A nanobody against a DUF3471 domain protein: worked questions

The target is a DUF3471 domain-containing protein from Hyphomicrobiales, and the sequence may be one domain of it. The binder is a nanobody, a single antibody domain of 113 residues. Every structure here is a computed model, and every verdict on binding comes from a computed score, not a measurement.

Target sequence: MGRHLLDSKNPLAEPPRERVAITLDPAIYDRYVGVYSLAPEFEIAITREGSSLFAQATGQGRQEIFAENDSQFFLKVVNAQLSFDVGADGRTTGMTLHQNGIDQRAPKVAP

Starting binder sequence: QVQLVESGGGLVQPGRSLRLSCAASGYSVSAYLFAWYRQAPGKQRELVASILGDWPTRYADSVKGRFTISRDNGKNTVYLQMNSLKPEDTAVYYCNVRTEDYWGQGTQVTVSS

Predicted structure:
């Protein structure tokens, strides 16, 4: 029985891995608050409540997001990550959605 | 090469079910935002349902509880299960990749007794 022929049913799927959240200064979270447009009529609003940051897609419930570092976040209920793009002036210009091997940028469209 | 091919439309009686399929090439249904839109004669095209990977699905209020959007990653296909069909659901249904604003040619659904 050849081991090189033993592929998973989903060969592109990665093994489950635990992502570890870190705690950031809430002022860092405020940098990312805003509305980001992934597509026409599909926006993701980023909001802060206390020491927590949340993402809410158009017409959906709010989901908490957890920092991996200063600018990269993950969701626990969706296998997806968000990274924030900071321009030369220190202001956030957009957000990139990372899911299933595809990166999709959503420009910031409102504070 | 990008293609979106809708199928599964037809003429059915009120209360019956249909399942629409959108076979996609060029865009992974597991990662990109896919949506079903519909357009009835004399009306504007309206969102019916959308799916973005494992994010919660979205539905128009008029179809909540009756329609279900889903996907099959292996077939790279998005589905719309339409239950309890009403005459008001009569329209051409279009599959769309929202991030690229790319559309299929549509499939007709007619609900009439």
């Amino acid at each position: 029985m050849g081991r090189h022929l033993l592929d998973s049913k989903n060969p592109l799927a990665e093994p489950p891995r635990e992502r570890v959240a870190i705690t950031l200064d809430p002022a860092i979270y405020d940098r990312y608050v805003g509305v980001y447009s992934l597509a026409p009529e599909f926006e993701i609003a980023i909001t802060r409540e206390g020491s927590s940051l949340f993402a809410q897609a158009t017409g959906q419930g709010r989901q908490e997001i957890f920092a991996e570092n200063d600018s990269q976040f993950f969701l626990k209920v969706v296998n997806a990550q968000l990274s924030f793009d900071v321009g030369a002036d220190g202001r956030t210009t957009g957000m990139t959605l990372h899911q299933n091997g595809i990166d999709q940028r959503a420009p910031k469209v409102a504070p | 090469q990008v293609q979106l091919v809708e199928s599964g439309g037809g003429l059915v009686q009120p209360g019956r079910s249909l399942r629409l399929s959108c076979a996609a090439s060029g865009y992974s249904v597991s990662a990109y935002l896919f949506a079903w839109y519909r357009q009835a004669p004399g009306k504007q095209r309206e969102l019916v349902a959308s799916i973005l990977g494992d994010w919660p699905t979205r539905y128009a209020d008029s179809v909540k509880g009756r329609f279900t959007i889903s996907r099959d990653n292996g077939k790279n296909t998005v589905y719309l299960q339409m239950n309890s069909l009403k005459p008001e659901d009569t329209a051409v249904y279009y599959c769309n990749v929202r991030t690229e604003d790319y559309w299929g040619q549509g499939t007709q659904v007619t609900v009439s007794s």

Residues are numbered sequentially along each chain, not by an antibody scheme. The site on the target is a mostly hydrophobic strand surface (Leu38, Phe42, Ala57, Leu75, Leu97, Ile102) with polar Gln99 and Gln104 among it, bordered by loops carrying Pro40, Gln60, Val78 and Asn100.

In the starting model, three binder loops cover this site. In the first, the backbones of Ser30 and Ala31 hydrogen-bond to the target's Asn100, Gln99 and Gln104, Ala31 and Tyr32 sit against Ile102, and Leu33 meets Phe42. In the second, Leu52 and Trp55 cover hydrophobic residues, and Pro56 contacts Gln60. In the third, the Arg98 side chain hydrogen-bonds to the backbone of Pro40. Each candidate below is compared with the running best.

Q: Would one anticipate that the candidate with substitutions S28T, L52F and R98G binds the target less well than the starting design?

A: No; better binding is predicted, and this candidate becomes the running best. Binder Phe52 keeps Leu52's contacts with the target's Leu38, Phe42 and Leu97 and adds Gln99 and Gln104, perhaps because its aromatic ring is larger. Gly98 gives up Arg98's hydrogen bond and only brushes Ala39 and Glu41. Residue 28 has no steady contact either way. The three changes arrive together, so none earns the credit alone.

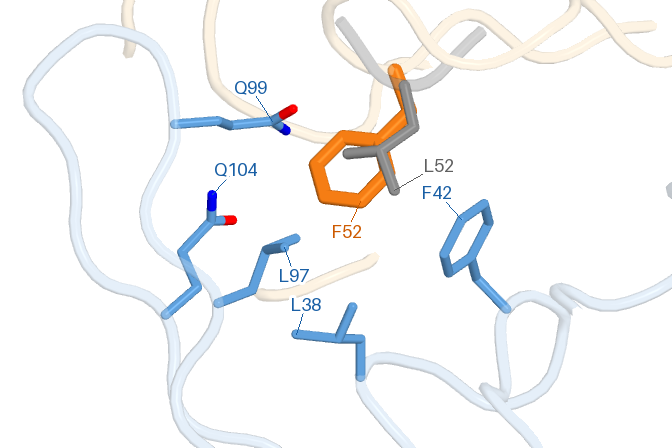
Close-up of L52F, with the old side chain gray, the new one orange, and the target's Leu38, Phe42, Leu97, Gln99 and Gln104 blue. The close-ups each come from a single predicted structure, whose polar contacts are dashed; the description keeps to bonds found in a majority of the models.

Q: How do A35K, W55M and G98F together change affinity for the target?

A: They probably lower it, by a large margin, so the running best stays. Trp55 of the binder had covered the target's Phe42, Ile44, Ala57, Gln60, Leu75 and Val78 and hydrogen-bonded to Gln99. The candidate has no reliable modelled placement, so its own contacts cannot be read. Methionine lacks tryptophan's broad aromatic surface, which may be part of the loss; Ala35 and Gly98 had made only slight contacts.

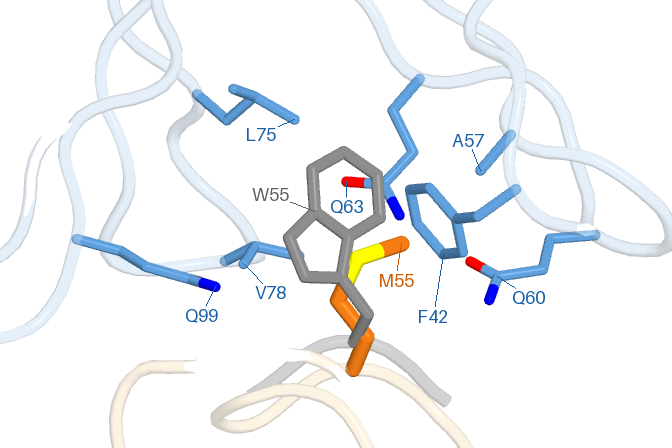
Close-up of W55M, the variant laid onto the earlier design's pose, with the target's Phe42, Ala57, Gln60, Gln63, Leu75, Val78 and Gln99.

Q: Up, down or flat: where does binding go after G53Y, D54L and W55F?

A: Far down, by prediction, and the running best is kept. Phe55 is still aromatic, but it is smaller than tryptophan and has no polar group to renew the bond to the target's Gln99, a plausible cost. Gly53 and Asp54 had touched the Val78 to Asn100 region only lightly. The model finds no dependable pose, so the three effects cannot be separated.

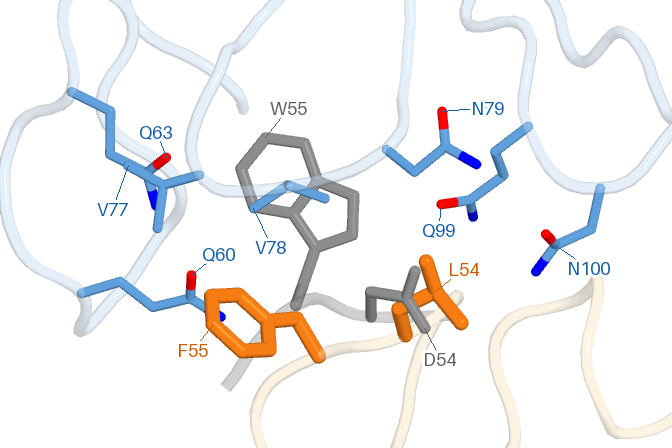
Close-up of W55F and D54L, the variant laid onto the earlier design's pose, with the target's Gln60, Gln63, Val77, Val78, Asn79, Gln99 and Asn100.

Q: Which direction does binding move with F52S and G53L?

A: Sharply downward, the model predicts, and the candidate is set aside. Phe52 had rested on the target's Leu38, Phe42, Leu97, Gln99 and Gln104. Serine is small and polar, so it likely cannot replace that hydrophobic cover. Leu53 replaces a glycine that had grazed Gln99 and Asn100, and its share is unknown because the pose is unreliable.

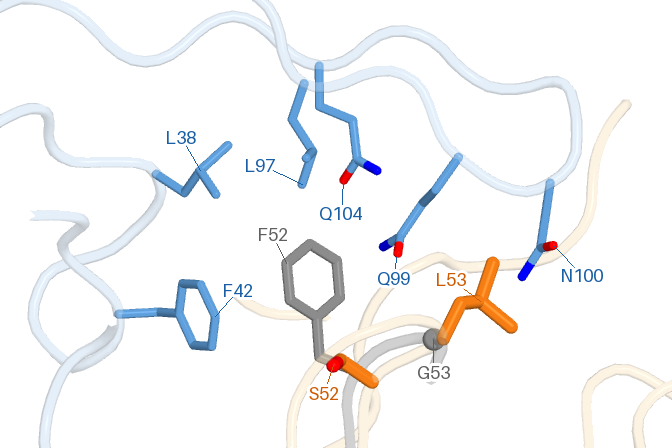
Close-up of F52S and G53L, the variant laid onto the earlier design's pose, with the target's Leu38, Phe42, Leu97, Gln99, Asn100 and Gln104.

Q: Do A31S and P56A compromise binding?

A: Yes, severely, according to the prediction, and the running best is unchanged. Ala31 had bonded through its backbone to the target's Gln99 and Gln104 and rested on Ile102; Pro56 had bonded through its backbone to Gln60 and packed against it. Both substitutions are small, and with no trustworthy pose the contacts do not explain so large a drop.

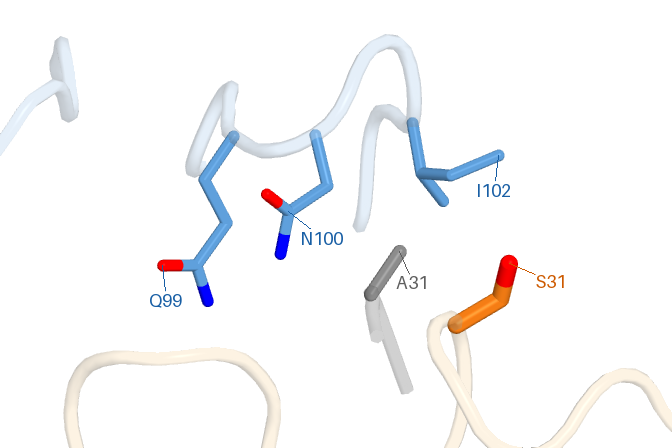
Close-up of A31S, with the target's Gln99, Asn100 and Ile102.

Q: After A31K, D54E and T99D, does binding to the target go down?

A: Yes, a steep fall is predicted, and the running best remains. Thr99 of the binder had packed against the target's Leu38 and hydrogen-bonded to Gln104. Aspartate puts a negative charge beside that hydrophobic leucine, which may hurt. Lys31 also replaces a small residue at Ile102, and Glu54 replaces a lightly touching Asp54. No placement is modelled with confidence, so the blame stays shared.

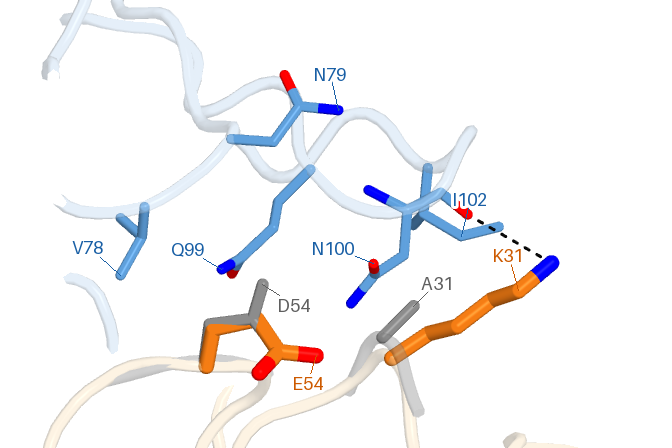
Close-up of A31K and D54E, with the target's Val78, Asn79, Gln99, Asn100 and Ile102.

Q: Would one anticipate that F52I, R58K and T99F bind the target less well than the running best?

A: Yes, the prediction is for much weaker binding, and nothing is carried forward. Phe99 has no polar side-chain group with which to keep Thr99's hydrogen bond to the target's Gln104, one possible cost. Ile52 gives up an aromatic ring, and Lys58 replaces an arginine whose side chain had bonded to the backbone of Glu41. The candidate's pose is too uncertain to rank these losses.

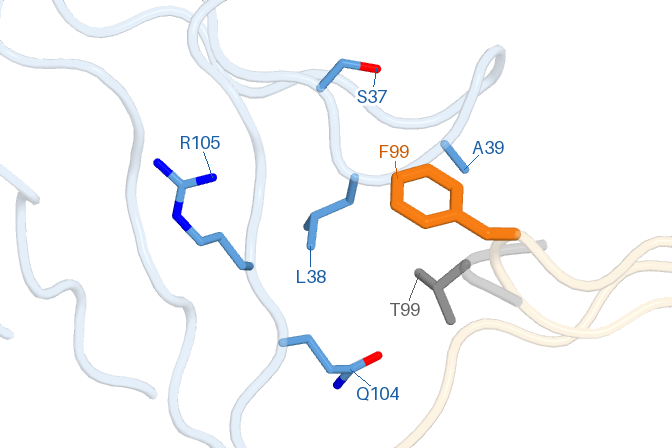
Close-up of T99F, the variant laid onto the earlier design's pose, with the target's Ser37, Leu38, Ala39, Gln104 and Arg105.

Q: How do A31E, Y32F and R58S change affinity?

A: They probably lower it greatly, and the running best stands. Here the contacts can be read. Glu31 stays on the target's Ile102 and keeps the backbone bond to Gln104 but loses the one to Gln99. Phe32 keeps Gln104 but leaves Ile102. Ser58 rests on Gly59 instead of bonding to Glu41's backbone. Elsewhere, Ser30 loses its bond to Asn100, while Asp54 gains a backbone bond to Gln99. The interface is somewhat thinner, yet that hardly accounts for the size of the drop.

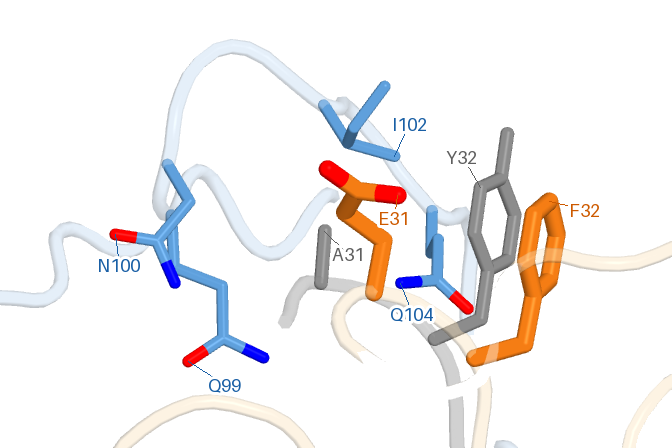
Close-up of A31E and Y32F, with the target's Gln99, Asn100, Ile102 and Gln104.

Q: Up, down or flat: binding after P56W and R58P?

A: Far down, by prediction, so the running best is retained. Arg58's side chain had hydrogen-bonded to the backbone of the target's Glu41, and proline's side chain cannot form such a bond, a likely loss. Trp56 is also much bulkier than the proline that sat at Gln60. Without a believable pose, the two cannot be told apart.

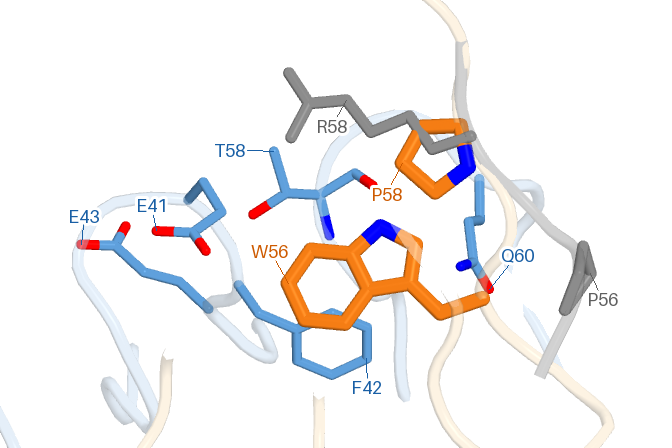
Close-up of P56W and R58P, the variant laid onto the earlier design's pose, with the target's Glu41, Phe42, Glu43, Thr58 and Gln60.

Q: Which direction does binding move with W55T and G98Y?

A: Steeply downward, it is predicted, and the candidate is dropped. Threonine is far smaller than tryptophan and not aromatic, so it probably leaves much of the surface around the target's Phe42, Ala57 and Val78 uncovered. Tyr98 replaces a glycine with only slight contacts at Ala39 and Glu41. Its effect is hidden, since the model commits to no clear pose.

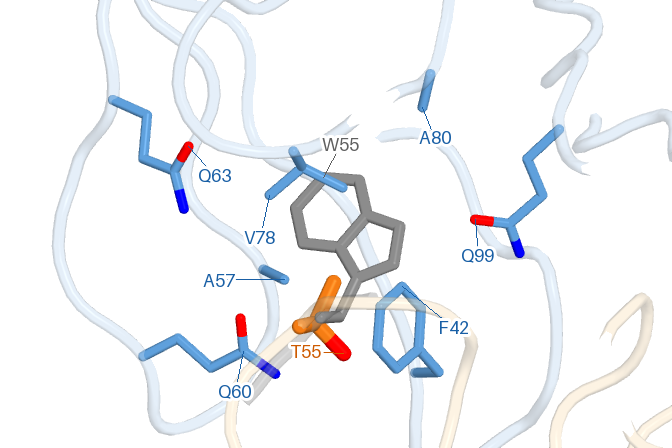
Close-up of W55T, the variant laid onto the earlier design's pose, with the target's Phe42, Ala57, Gln60, Gln63, Val78, Ala80 and Gln99.

Q: Do F52L, D54G and R58L compromise binding?

A: Yes, badly, in the model's estimate, and the running best holds. Leu52 now meets only the target's Phe42, and Trp55 loses Phe42, Ile44 and Val78. Leu58 packs on Thr58 in place of Arg58's bond to Glu41's backbone. Gly54 still grazes Val78 and Gln99, and Gly53 gains a backbone bond to Gln99. The loss of hydrophobic cover fits the fall, but Leu52 reached more in the starting design, so that residue alone may not be the cause.

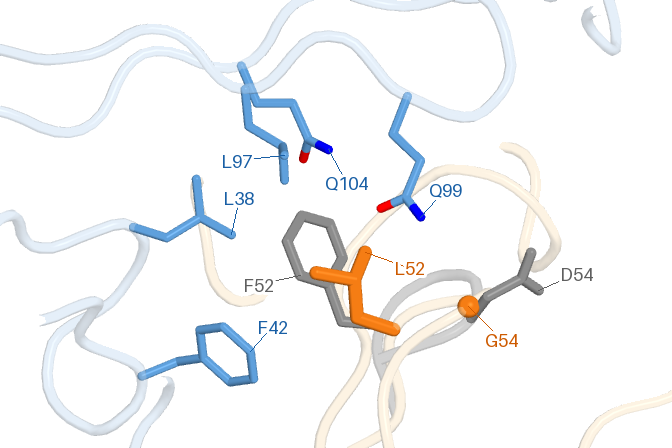
Close-up of F52L and D54G, the old binder laid onto the new pose, with the target's Leu38, Phe42, Leu97, Gln99 and Gln104.

Q: After N96K and T99N, does binding to the target go down?

A: No, it goes up by prediction, and this candidate becomes the running best. Asn96 had only grazed the target's Glu41; Lys96 forms a salt bridge with it, and this attraction of opposite charges may help. Asn99 keeps Thr99's packing on Leu38 and its hydrogen bond to Gln104. Binder Tyr37 also comes to rest on Glu41. The two substitutions are not tested apart.

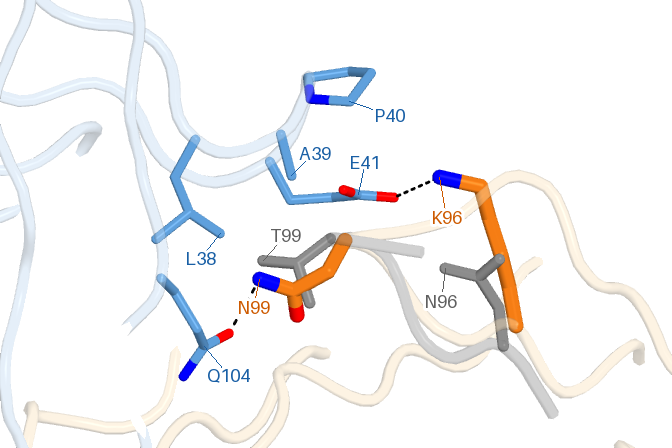
Close-up of T99N and N96K, with the target's Leu38, Ala39, Pro40, Glu41 and Gln104.

Q: Would one anticipate that W55P and R58Y bind the target less well than the running best?

A: Yes, binding is predicted to be far weaker, and the running best is kept. Pro55 holds no steady contact where Trp55 had covered five hydrophobic target residues, a probable cause. Tyr58 packs on the target's Phe42, Thr58 and Gly59, but the pose shifts. Ser30 loses Asn100, and Ala31 loses Ile102 and Gln104. New bonds from Leu33 to Gln104 and from Tyr37 to Pro40 do not make up for this.

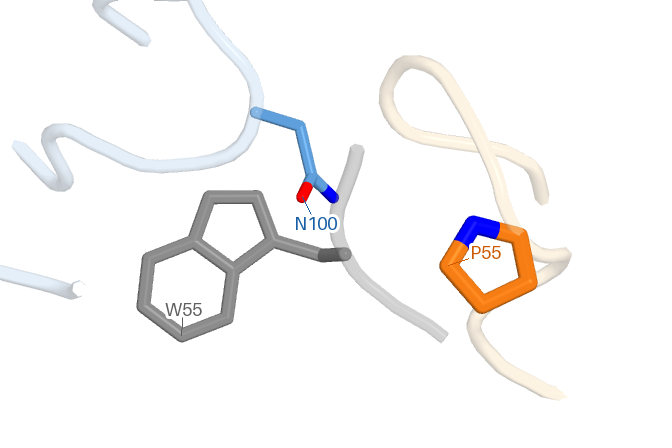
Close-up of W55P, the old binder laid onto the new pose, with the target's Asn100.

Q: How do A31L, Y32K and L33K change affinity?

A: They probably lower it a great deal, so nothing changes in the running best. Tyr32 had packed on the target's Ile102 and Gln104, and Leu33 on Glu41 and Phe42. Putting lysine at both positions swaps that packing for charge, likely a poor trade beside Ile102 and Phe42. Leu31 also enlarges a small residue. The model gives no pose firm enough to divide the effect.

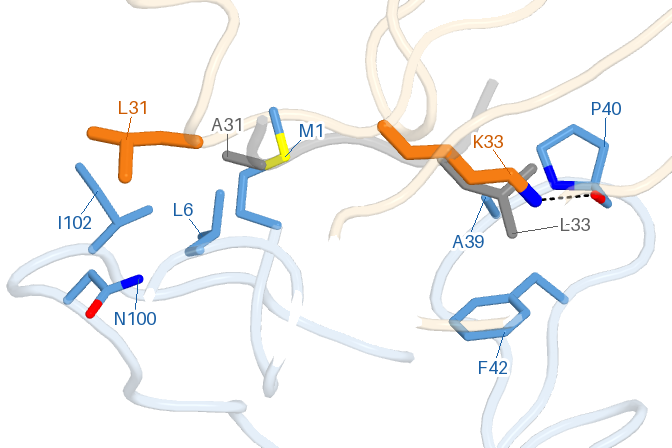
Close-up of A31L and L33K, with the target's Met1, Leu6, Ala39, Pro40, Phe42, Asn100 and Ile102.

Q: Up, down or flat: binding after K96N and G98M?

A: Up, by prediction, and this candidate is the new running best. Asn96 abandons the salt bridge to the target's Glu41 and holds no steady contact, and Leu33 and Tyr37 also withdraw from Glu41. In return, Met98 packs on Ala39, a plausible gain from a hydrophobic side chain where glycine had none. Asn99 now packs on Pro40 and hydrogen-bonds to its backbone, and Ala31 regains its backbone bond to Gln99.

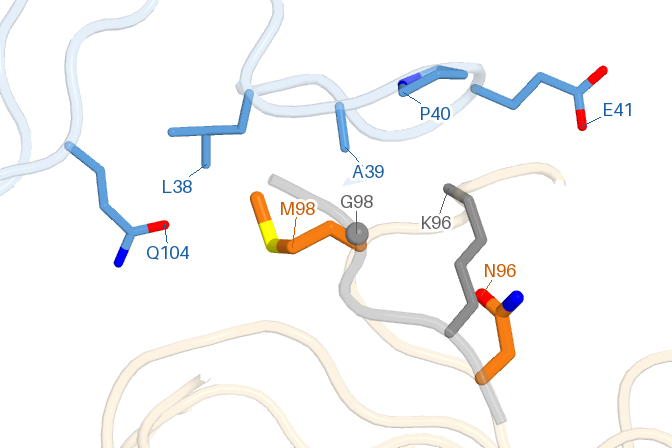
Close-up of G98M and K96N, with the target's Leu38, Ala39, Pro40, Glu41 and Gln104.

Q: Which direction does binding move with F52Y, G53R and D54S?

A: Strongly downward, the prediction says, and the running best stays. The binder adopts a different pose. Tyr52 leaves the target's Leu38, Phe42 and Leu97 for Ser37, Glu43 and Val109, with a hydrogen bond to Glu43. Arg53 forms a salt bridge with Glu43, and Ser54 touches nothing steadily. The pull between Arg53 and Glu43 may favor this pose, but the new polar contacts do not repay what is lost.

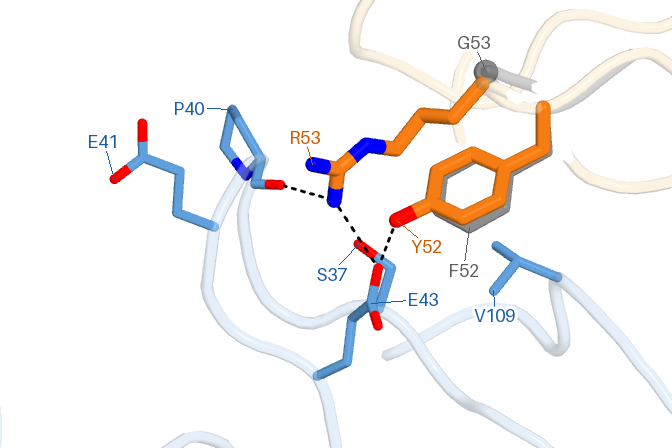
Close-up of F52Y and G53R, the old binder laid onto the new pose, with the target's Ser37, Pro40, Glu41, Glu43 and Val109.

Q: Do A31L and D54G compromise binding?

A: Yes, heavily, as modelled, and the candidate goes no further. Ala31 had bonded through its backbone to the target's Gln99 and Gln104 while resting on Ile102. Leucine is also hydrophobic but larger, and may not fit so close. Asp54 had made only light contacts from Val78 to Asn100. The pose cannot be trusted, so this remains a guess.

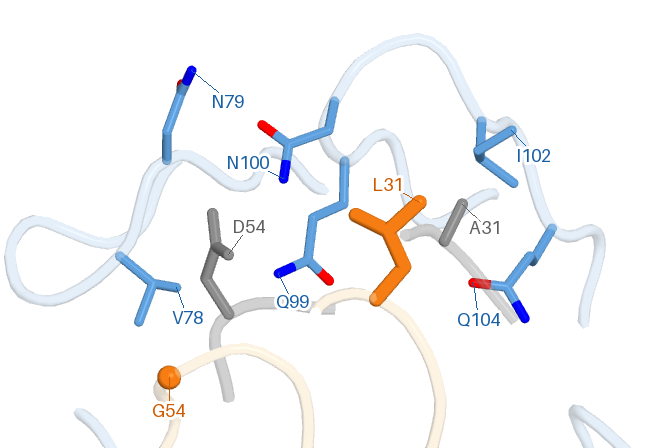
Close-up of A31L and D54G, with the target's Val78, Asn79, Gln99, Asn100, Ile102 and Gln104.

Q: After L33E, G53S and M98S, does binding to the target go down?

A: Yes, it is predicted to go down by a wide margin, leaving the running best in place. Leu33 had packed on the target's Phe42, and a negatively charged glutamate is probably a poor substitute there. Ser98 is also too short and polar to stand in well for Met98 on Ala39. Gly53 had made only faint contacts. No reliable pose emerges to weigh the three.

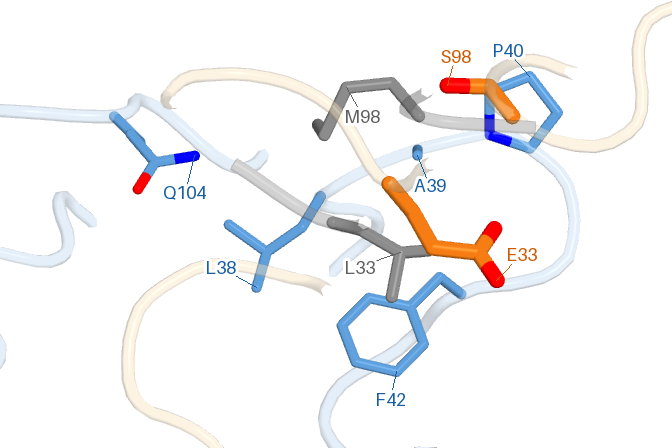
Close-up of L33E and M98S, with the target's Leu38, Ala39, Pro40, Phe42 and Gln104.

Q: Would one anticipate that D54Y, W55L and P56L bind the target less well than the running best?

A: Yes, a large loss of binding is predicted, and the running best is not replaced. Trp55 had covered the target's Ile44, Ala57, Leu75 and Val78 and hydrogen-bonded to Gln99. Leucine is hydrophobic but smaller, and its side chain cannot form that bond, which may explain part of the fall. Pro56 had met Gln60, and Asp54 had made light touches nearby; what becomes of either is unknown, because the candidate's pose is unclear.

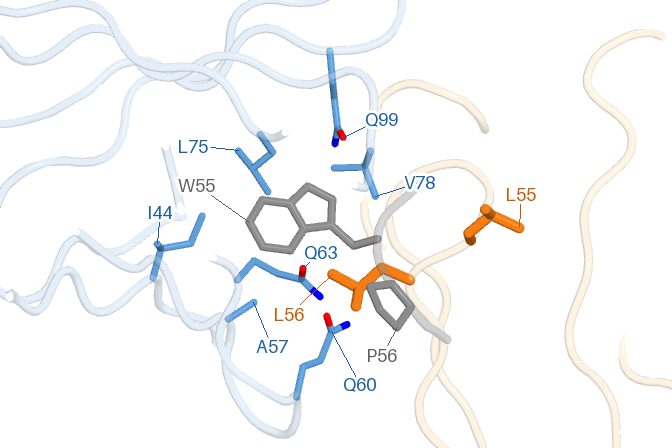
Close-up of W55L and P56L, the variant laid onto the earlier design's pose, with the target's Ile44, Ala57, Gln60, Gln63, Leu75, Val78 and Gln99.

The overall best is the candidate with K96N and G98M. Relative to the starting design it carries S28T, L52F, R98M and T99N, with Asn96 back as it began, and its predicted binding is far stronger.

Final binder sequence: QVQLVESGGGLVQPGRSLRLSCAASGYTVSAYLFAWYRQAPGKQRELVASIFGDWPTRYADSVKGRFTISRDNGKNTVYLQMNSLKPEDTAVYYCNVMNEDYWGQGTQVTVSS

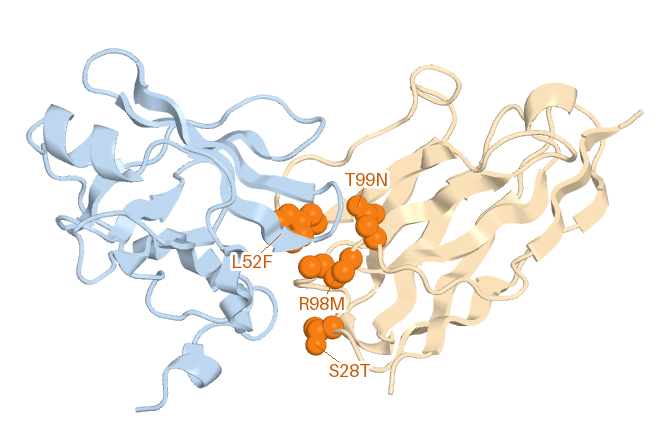
The whole final complex, target pale blue and binder pale orange, with the side chains that differ from the start as orange spheres.

What does this target want from a binder? The predictions favor broad hydrophobic and aromatic cover in the second loop. Position 55 keeps tryptophan: methionine, phenylalanine, threonine, proline and leucine all appear in candidates with much poorer predicted binding, though always with other substitutions. Position 52 favors phenylalanine on Leu38, Phe42 and Leu97; serine, isoleucine, leucine and tyrosine all fare worse there by prediction, again in company.

In the first loop, a small alanine at 31 suits the backbone bonds to Gln99 and Gln104 beside Ile102. Serine, lysine, glutamate and leucine all accompany large predicted losses. Tyr32 and Leu33 are best left as packing residues, and charge at 33 looks unwise.

Pro56 at Gln60 and Arg58 near Glu41 and Gly59 also have no successful replacement, although none is tested alone. The same caution covers Gly53 and Asp54, whose contacts are too light to explain why.

The third loop is more forgiving. Position 98 does well with methionine on Ala39, while phenylalanine, tyrosine and serine appear only in failing mixtures. Position 99 favors a polar, uncharged side chain, threonine or perhaps better asparagine, over aspartate or phenylalanine. A salt bridge from position 96 to Glu41 is optional, since the best design does without it. Above all, the predictions advise against trading the hydrophobic core of the interface for new polar contacts at its edge.